The target was the cytotoxic translational repressor of a toxin-antitoxin stability system from the DPANN group.

Target sequence: MRIFFTKTSEKQISKLNLRFQDKILKTLEKFEIGEKVDLKKLKGKSDEYRIRVGGYRVILSIKDKDFLVTDVGKRENIYLIFL

Starting antibody Fv, numbered sequentially along each chain: VH: EVQLQQSGAELVKPGASVKLSCKASGYTFTDYSMHWVKQRPGRGLEWIGRIVIHLNFIKYNEKFKSKATLTVDKPSSTAYMQLSSLTSEDSAVYYCARVDLDEDEFDEYWGQGTTLTVSS VL: QAVVTQESALTTSPGETVTLTCRSSTGAVIGPDDVNWVQEKPDHLFTGLIGGANNRAPGVPARFSGSLIGNKAALTITGAQTEDEAIYFCALSYGSEWVFGGGTKLTVL

Co-folded model of the target and the binder:
Amino acid sequence: MRIFFTKTSEKQISKLNLRFQDKILKTLEKFEIGEKVDLKKLKGKSDEYRIRVGGYRVILSIKDKDFLVTDVGKRENIYLIFL
Amino acid sequence: EVQLQQSGAELVKPGASVKLSCKASGYTFTDYSMHWVKQRPGRGLEWIGRIVIHLNFIKYNEKFKSKATLTVDKPSSTAYMQLSSLTSEDSAVYYCARVDLDEDEFDEYWGQGTTLTVSS
Amino acid sequence: QAVVTQESALTTSPGETVTLTCRSSTGAVIGPDDVNWVQEKPDHLFTGLIGGANNRAPGVPARFSGSLIGNKAALTITGAQTEDEAIYFCALSYGSEWVFGGGTKLTVL
Repeated sequence: MRIFFTKTSEKQISKLNLRFQDKILKTLEKFEIGEKVDLKKLKGKSDEYRIRVGGYRVILSIKDKDFLVTDVGKRENIYLIFL
Repeated sequence: EVQLQQSGAELVKPGASVKLSCKASGYTFTDYSMHWVKQRPGRGLEWIGRIVIHLNFIKYNEKFKSKATLTVDKPSSTAYMQLSSLTSEDSAVYYCARVDLDEDEFDEYWGQGTTLTVSS
Repeated sequence: QAVVTQESALTTSPGETVTLTCRSSTGAVIGPDDVNWVQEKPDHLFTGLIGGANNRAPGVPARFSGSLIGNKAALTITGAQTEDEAIYFCALSYGSEWVFGGGTKLTVL
């Protein structure tokens, strides 16, 4: 399994304090190698997942056995994605 | 023992490009980030950028975004920085550094530096 | 553009306590994960000292400690040694980038 980033998610991560960038990226490394992370499948019409990293949420979608990181943000901002 | 062995001094002409290397040993290369730092004569350090090697996720200092290109070769445990369109302002010592800051733990290792001289 | 300010030079004596400071020109409050201290000795010998508020790198003597005081980060050497004569740089995380100070030359006489 491999993890890829959209341009949007790259920009979102790159704007964070460097410590939070590194924490999010380290959590994604754990997920890629099959270690346990705080993962949930999102309800709705899409095959999307959320990984919780502190006060941030990382949104991923399935793409051909791989995961695409589509959005990163605080909990309150992530709810706006589905409106 | 963690070691970062950098390539030897470079003397290049203005307008050229150069590719500096940083060979890591003593740890799992892909488990850590690599930073690059510029030091001009006298004093002062400038952070160039960081590559998260496993994910190939790169953050540049905006000043260096059009100057520097960070890459890695995972099989050889070697990080690279290419500097393009060289001018005298690029004459400096360049360092690679492995920095790992996680909650209550901190490690930081520096290469020995590579001196770049841009001279007509 | 943020500028990180350090004392240009400080002089101390063996056994004395000395504090080096590091602050952003914007006056922003420095968080515990926003600071890094590095020592430079002759021949470009760089040693990471402290990351975050007070996390010493392995092998760094306990006389080195970090702290945050308002909008400043501080490096304190309690009981300075002659081998502590060096240049000390701080880096602060600002705008998702690291910004180094100009460095403090510490002389131990």

All structures and binding outcomes below were computed, and none was checked by experiment.

## Round 1

Heavy-chain R50T + E103Q reduced predicted binding and left the pose uncertain. In CDR-H2, R50 had formed a hydrogen bond to target Q21 and a salt bridge with D22, while E103 in CDR-H3 had no consistent partner. Short, neutral threonine probably could not replace arginine, although the mutations were not tested separately.

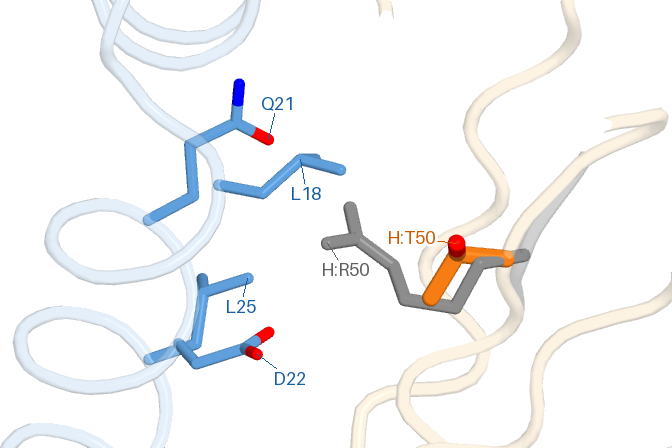
Heavy-chain R50T near target Q21 and D22, with the old side chain gray, the new one orange and target residues blue. In every panel, a dashed line is a polar contact in that particular model; the text follows the consensus of the predictions, so the two can differ.

## Round 2

Heavy-chain D31E + F57K was predicted to be harmful, with no reliable pose. D31 in CDR-H1 had made no lasting contact, but F57 in CDR-H2 had rested against target F5, E10, I13 and L25. Putting a charge on this largely hydrophobic patch was the likelier cause, though D31E may have contributed.

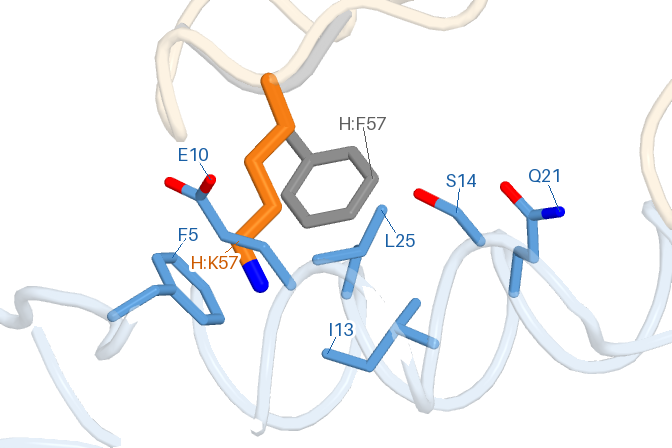
Heavy-chain F57K, overlaid on the earlier pose, near target F5, E10, I13 and L25.

## Round 3

Light-chain S93R was expected to be a weaker binder. This CDR-L3 serine had only grazed target N17 and L18, and the variant could not be placed confidently. The site may have had little tolerance for a larger, charged side chain.

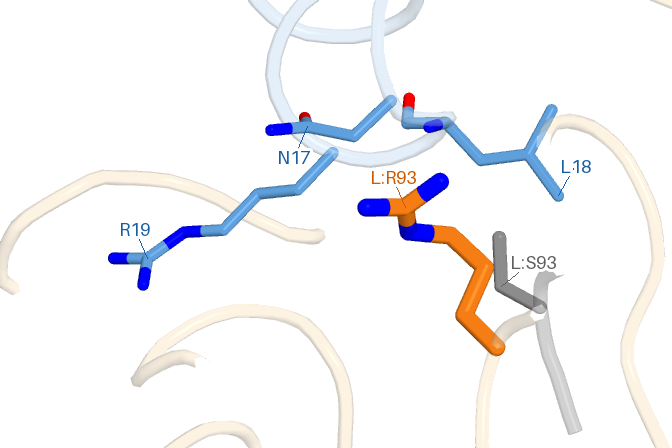
Light-chain S93R beside target N17, L18 and R19.

## Round 4

Predicted binding fell with heavy-chain F57W, and no dependable pose emerged. Tryptophan kept the aromatic character, but its larger ring system may not have fitted against target F5, E10, I13 and L25.

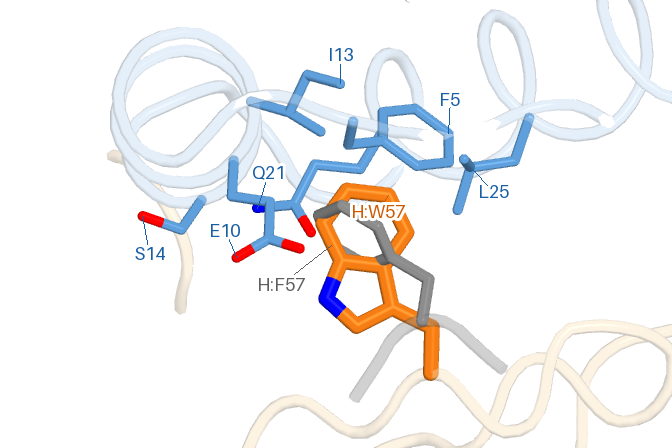
Heavy-chain F57W near target F5, E10, I13 and L25.

## Round 5

Heavy-chain F57M was predicted to be harmful and left the binding geometry unresolved. Methionine is hydrophobic but flexible, which suggested that the target patch around F5 and I13 needed the shape of phenylalanine as well as its nonpolar surface.

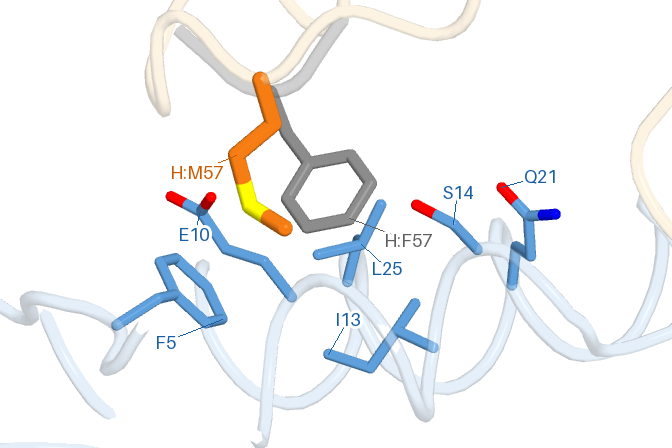
Heavy-chain F57M, overlaid on the earlier pose, near target F5, I13 and L25.

## Round 6

Heavy-chain V52A improved predicted binding and entered the baseline. The CDR-H2 valine had packed against target L25, which alanine only brushed. Less contact did not explain the gain, though a smaller residue may have let the loop settle more comfortably.

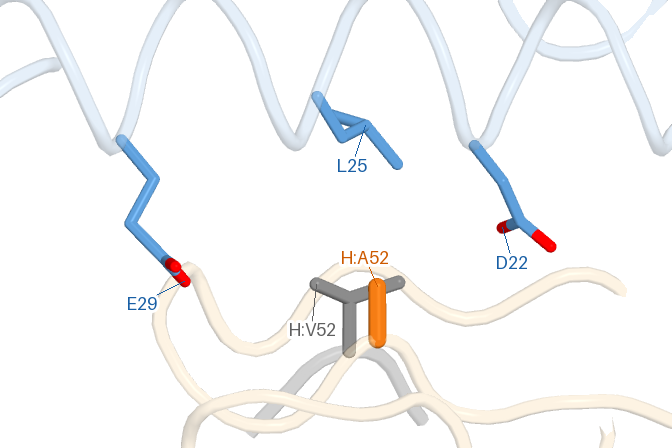
Heavy-chain V52A near target D22, L25 and E29.

## Round 7

Heavy-chain H54R was predicted to be helpful and was kept. This CDR-H2 histidine had packed against target E29 and hydrogen-bonded to E32, whereas arginine lay against E29 and I33. Its reach and positive charge plausibly suited this acidic stretch of helix, although no salt bridge appeared. Elsewhere, the heavy-chain D31 backbone lost a hydrogen bond to target K26.

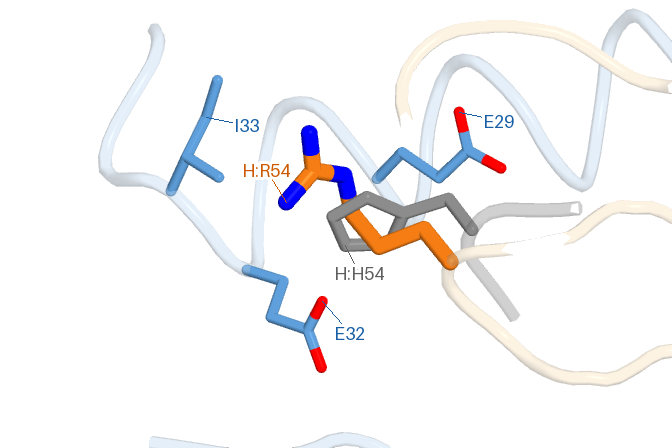
Heavy-chain H54R near target E29, E32 and I33.

## Round 8

Light-chain S96G reduced predicted binding. The CDR-L3 serine had hydrogen-bonded to the backbone of target S14 and packed against K15, while glycine made a backbone hydrogen bond to Q21 instead. Heavy-chain K59 lost contact with target L18, and light-chain S93 and W98 with target N17 and R19, respectively. The serine may therefore have held the surrounding interface in place.

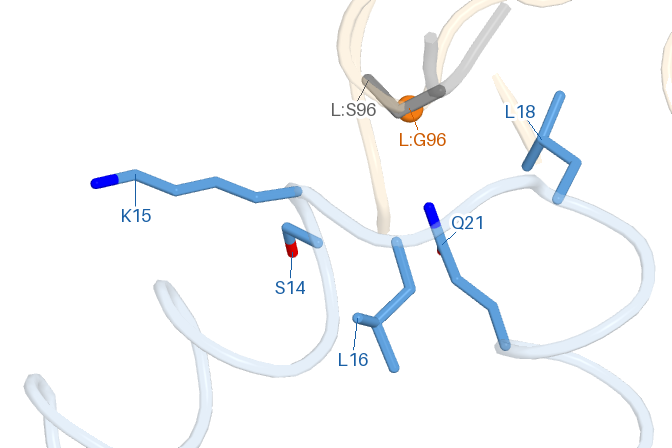
Light-chain S96G near target S14, K15 and Q21.

## Round 9

Heavy-chain L101F + F106Y, both in CDR-H3, gave a stronger expected binder and became the baseline. F101 packed against target R19 as leucine had, Y106 lost the faint contact of F106 with that arginine, and light-chain D33 gained a salt bridge to it. Aromatic rings pair well with arginine, but neither mutation could be credited alone.

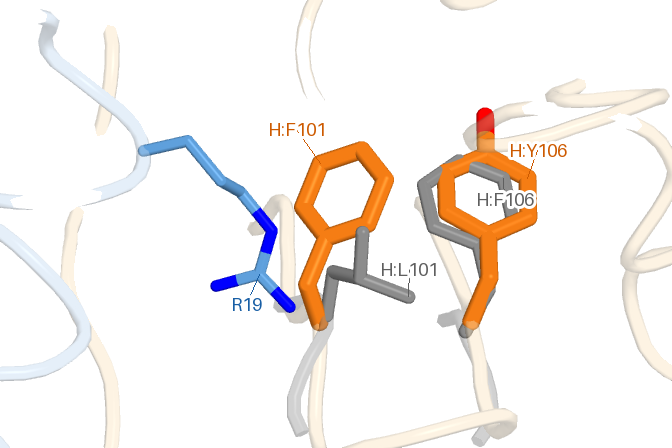
Heavy-chain L101F + F106Y near target R19.

## Round 10

Predicted binding improved with light-chain W98L, which was carried forward. The CDR-L3 tryptophan had packed against target L18, whereas leucine only skimmed L18 and R19. Heavy-chain K59 gained a hydrogen bond to the target S14 backbone, and light-chain N36 one to target R19. Light-chain D33 lost its salt bridge with target R19, and S93 a hydrogen bond to target N17. Removing bulk may have allowed a better overall fit.

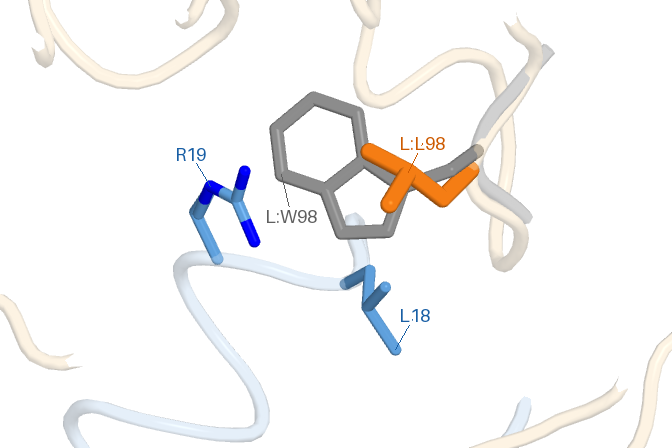
Light-chain W98L beside target L18 and R19.

## Round 11

Light-chain S93D sharply reduced predicted binding. Serine had made a backbone hydrogen bond to target N17, while aspartate pressed against N17 and L18 and hydrogen-bonded to the L18 backbone. Heavy-chain R54 gained a salt bridge with target E29, among other new contacts, but heavy-chain R54, L55 and K59 lost target I33, L28 and S14, respectively. As with arginine, a larger, charged residue seemed to disturb the fit.

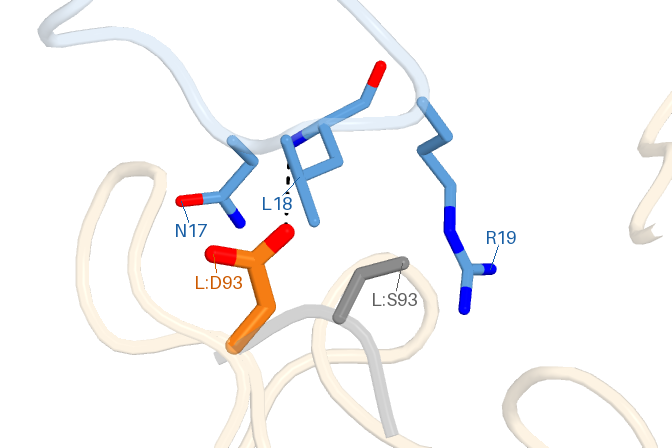
Light-chain S93D beside target N17, L18 and R19.

## Round 12

Light-chain S96G, retried on the newer baseline, was again predicted to be harmful. Contacts with target S14 and K15 gave way to the backbone hydrogen bond to Q21. Light-chain D33 picked up target F20, but heavy-chain R54, L55 and K59 lost their packing against target I33, L28 and L18, respectively, supporting an anchoring role for the serine.

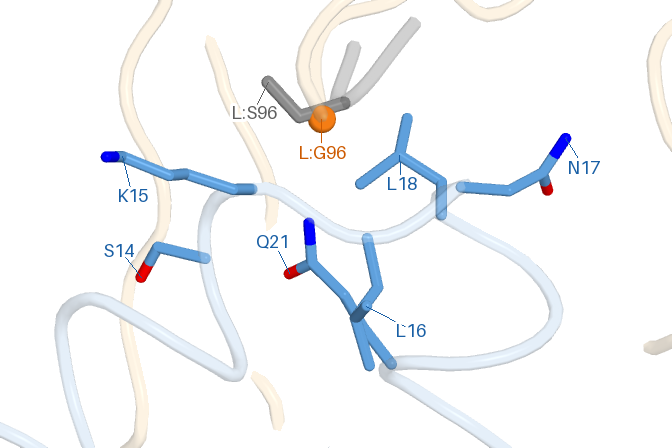
Light-chain S96G near target S14, K15, L18 and Q21.

## Round 13

Heavy-chain F57L was expected to be a far weaker binder. Leucine still met target F5, E10 and L25 but no longer reached I13. Heavy-chain L55 and K59 lost target L28 and L18, respectively, and new contacts, including a hydrogen bond from heavy-chain H35 to target D22, did not compensate. A branched side chain apparently matched this patch poorly.

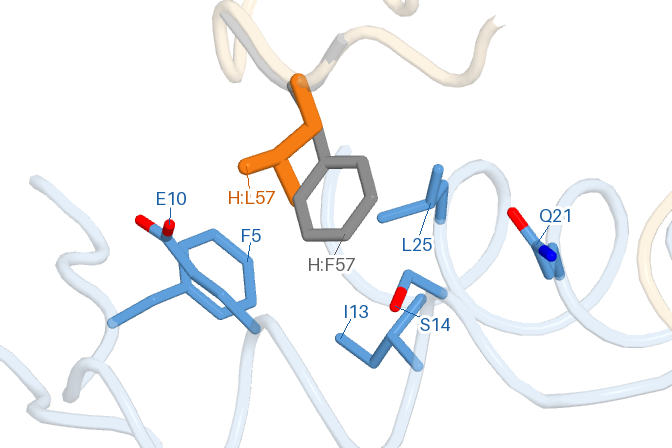
Heavy-chain F57L near target F5, E10, I13 and L25.

## Round 14

Light-chain D33T left predicted binding essentially unchanged and was not adopted. In the baseline, this CDR-L1 aspartate formed a salt bridge with target K23. Threonine instead packed against target R19 and hydrogen-bonded to it through the backbone, seemingly an even trade.

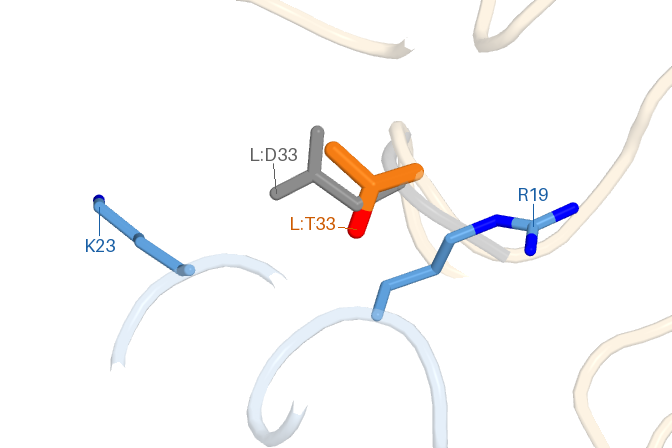
Light-chain D33T near target R19 and K23.

## Round 15

Heavy-chain F57Q reduced predicted binding. Glutamine retained target F5 and L25 and hydrogen-bonded to E10, but lost I13. Heavy-chain D102 gained contact with target K26, while light-chain N36 lost its hydrogen bond to target R19. The new polar bond apparently could not make up for the ring's close fit.

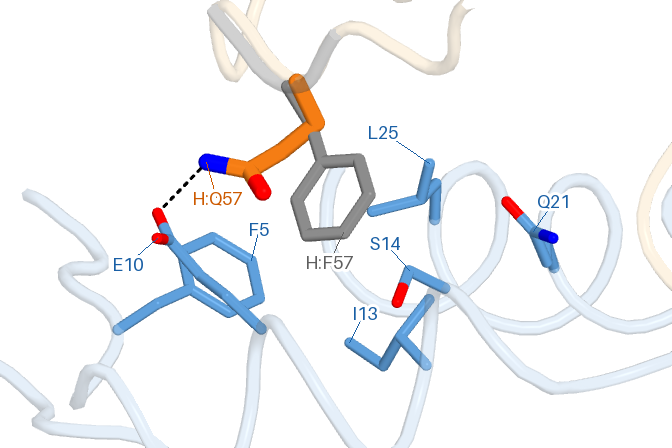
Heavy-chain F57Q near target F5, E10, I13 and L25.

## Round 16

Light-chain Y94H was predicted to be harmless but offered no clear gain, so the baseline stood. Neither residue at this CDR-L3 position engaged the target consistently, which probably explained the tolerance.

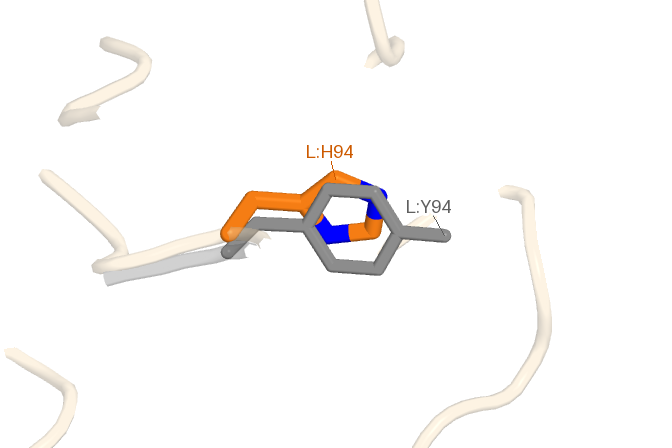
Light-chain Y94H, with no target residue close enough to draw.

## Round 17

Predicted binding was about the same with heavy-chain D31S, which was not kept. Aspartate and serine both made only marginal contact with target E29, so the charge here seemed to matter little.

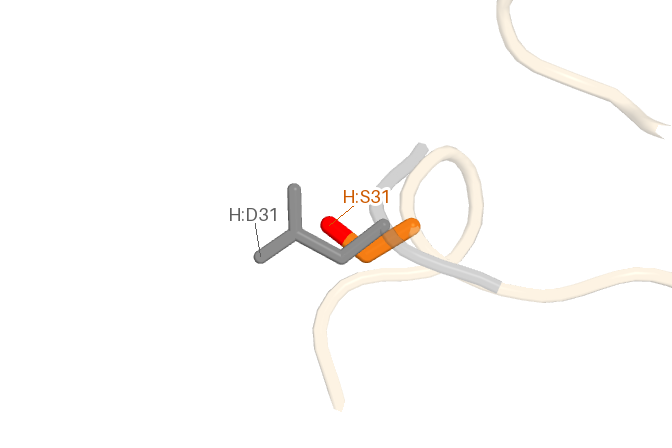
Heavy-chain D31S, with no target residue close enough to draw.

## The resulting design

The best design carried heavy-chain V52A + H54R + L101F + F106Y and light-chain W98L. It had a confidently modelled interface and was expected to be a much stronger binder than the starting antibody.

Final sequence: VH: EVQLQQSGAELVKPGASVKLSCKASGYTFTDYSMHWVKQRPGRGLEWIGRIAIRLNFIKYNEKFKSKATLTVDKPSSTAYMQLSSLTSEDSAVYYCARVDFDEDEYDEYWGQGTTLTVSS VL: QAVVTQESALTTSPGETVTLTCRSSTGAVIGPDDVNWVQEKPDHLFTGLIGGANNRAPGVPARFSGSLIGNKAALTITGAQTEDEAIYFCALSYGSELVFGGGTKLTVL

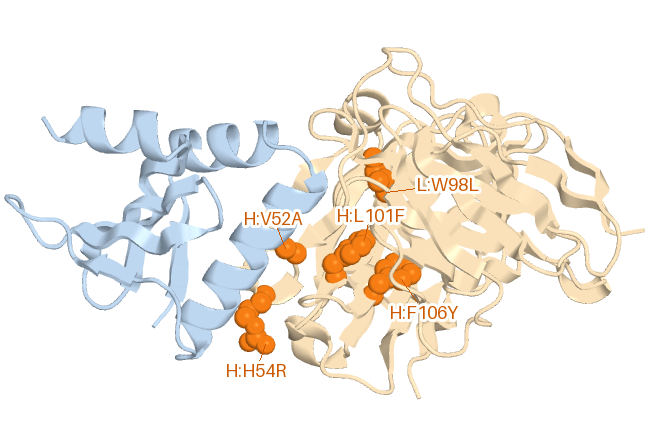
The final complex, with the target pale blue, the binder pale orange and side chains that differ from the start as orange spheres.

The predictions favored a hydrophobic core in CDR-H2, with heavy-chain F57 against target F5, E10, I13 and L25, and heavy-chain L55 against target F5, L25, L28 and E29. Beside it, they favored a small alanine at heavy-chain 52 and arginines at 50 and 54, facing target Q21 and D22, and E29 and I33, respectively.

Around target S14 to R19, the models favored serines at light-chain 93 and 96 and leucine over tryptophan at 98. Heavy-chain W47 and K59 covered target L18, while heavy-chain F101 and light-chain N36 met target R19. Heavy-chain D100 and light-chain D33 paired with target K26 and K23, respectively, although the latter salt bridge was replaceable.

The predictions argued against replacing heavy-chain F57, placing a larger, charged residue at light-chain 93, removing the light-chain S96 side chain and, less certainly, giving up heavy-chain R50. Overall, they favored a close fit at these positions over added contacts elsewhere.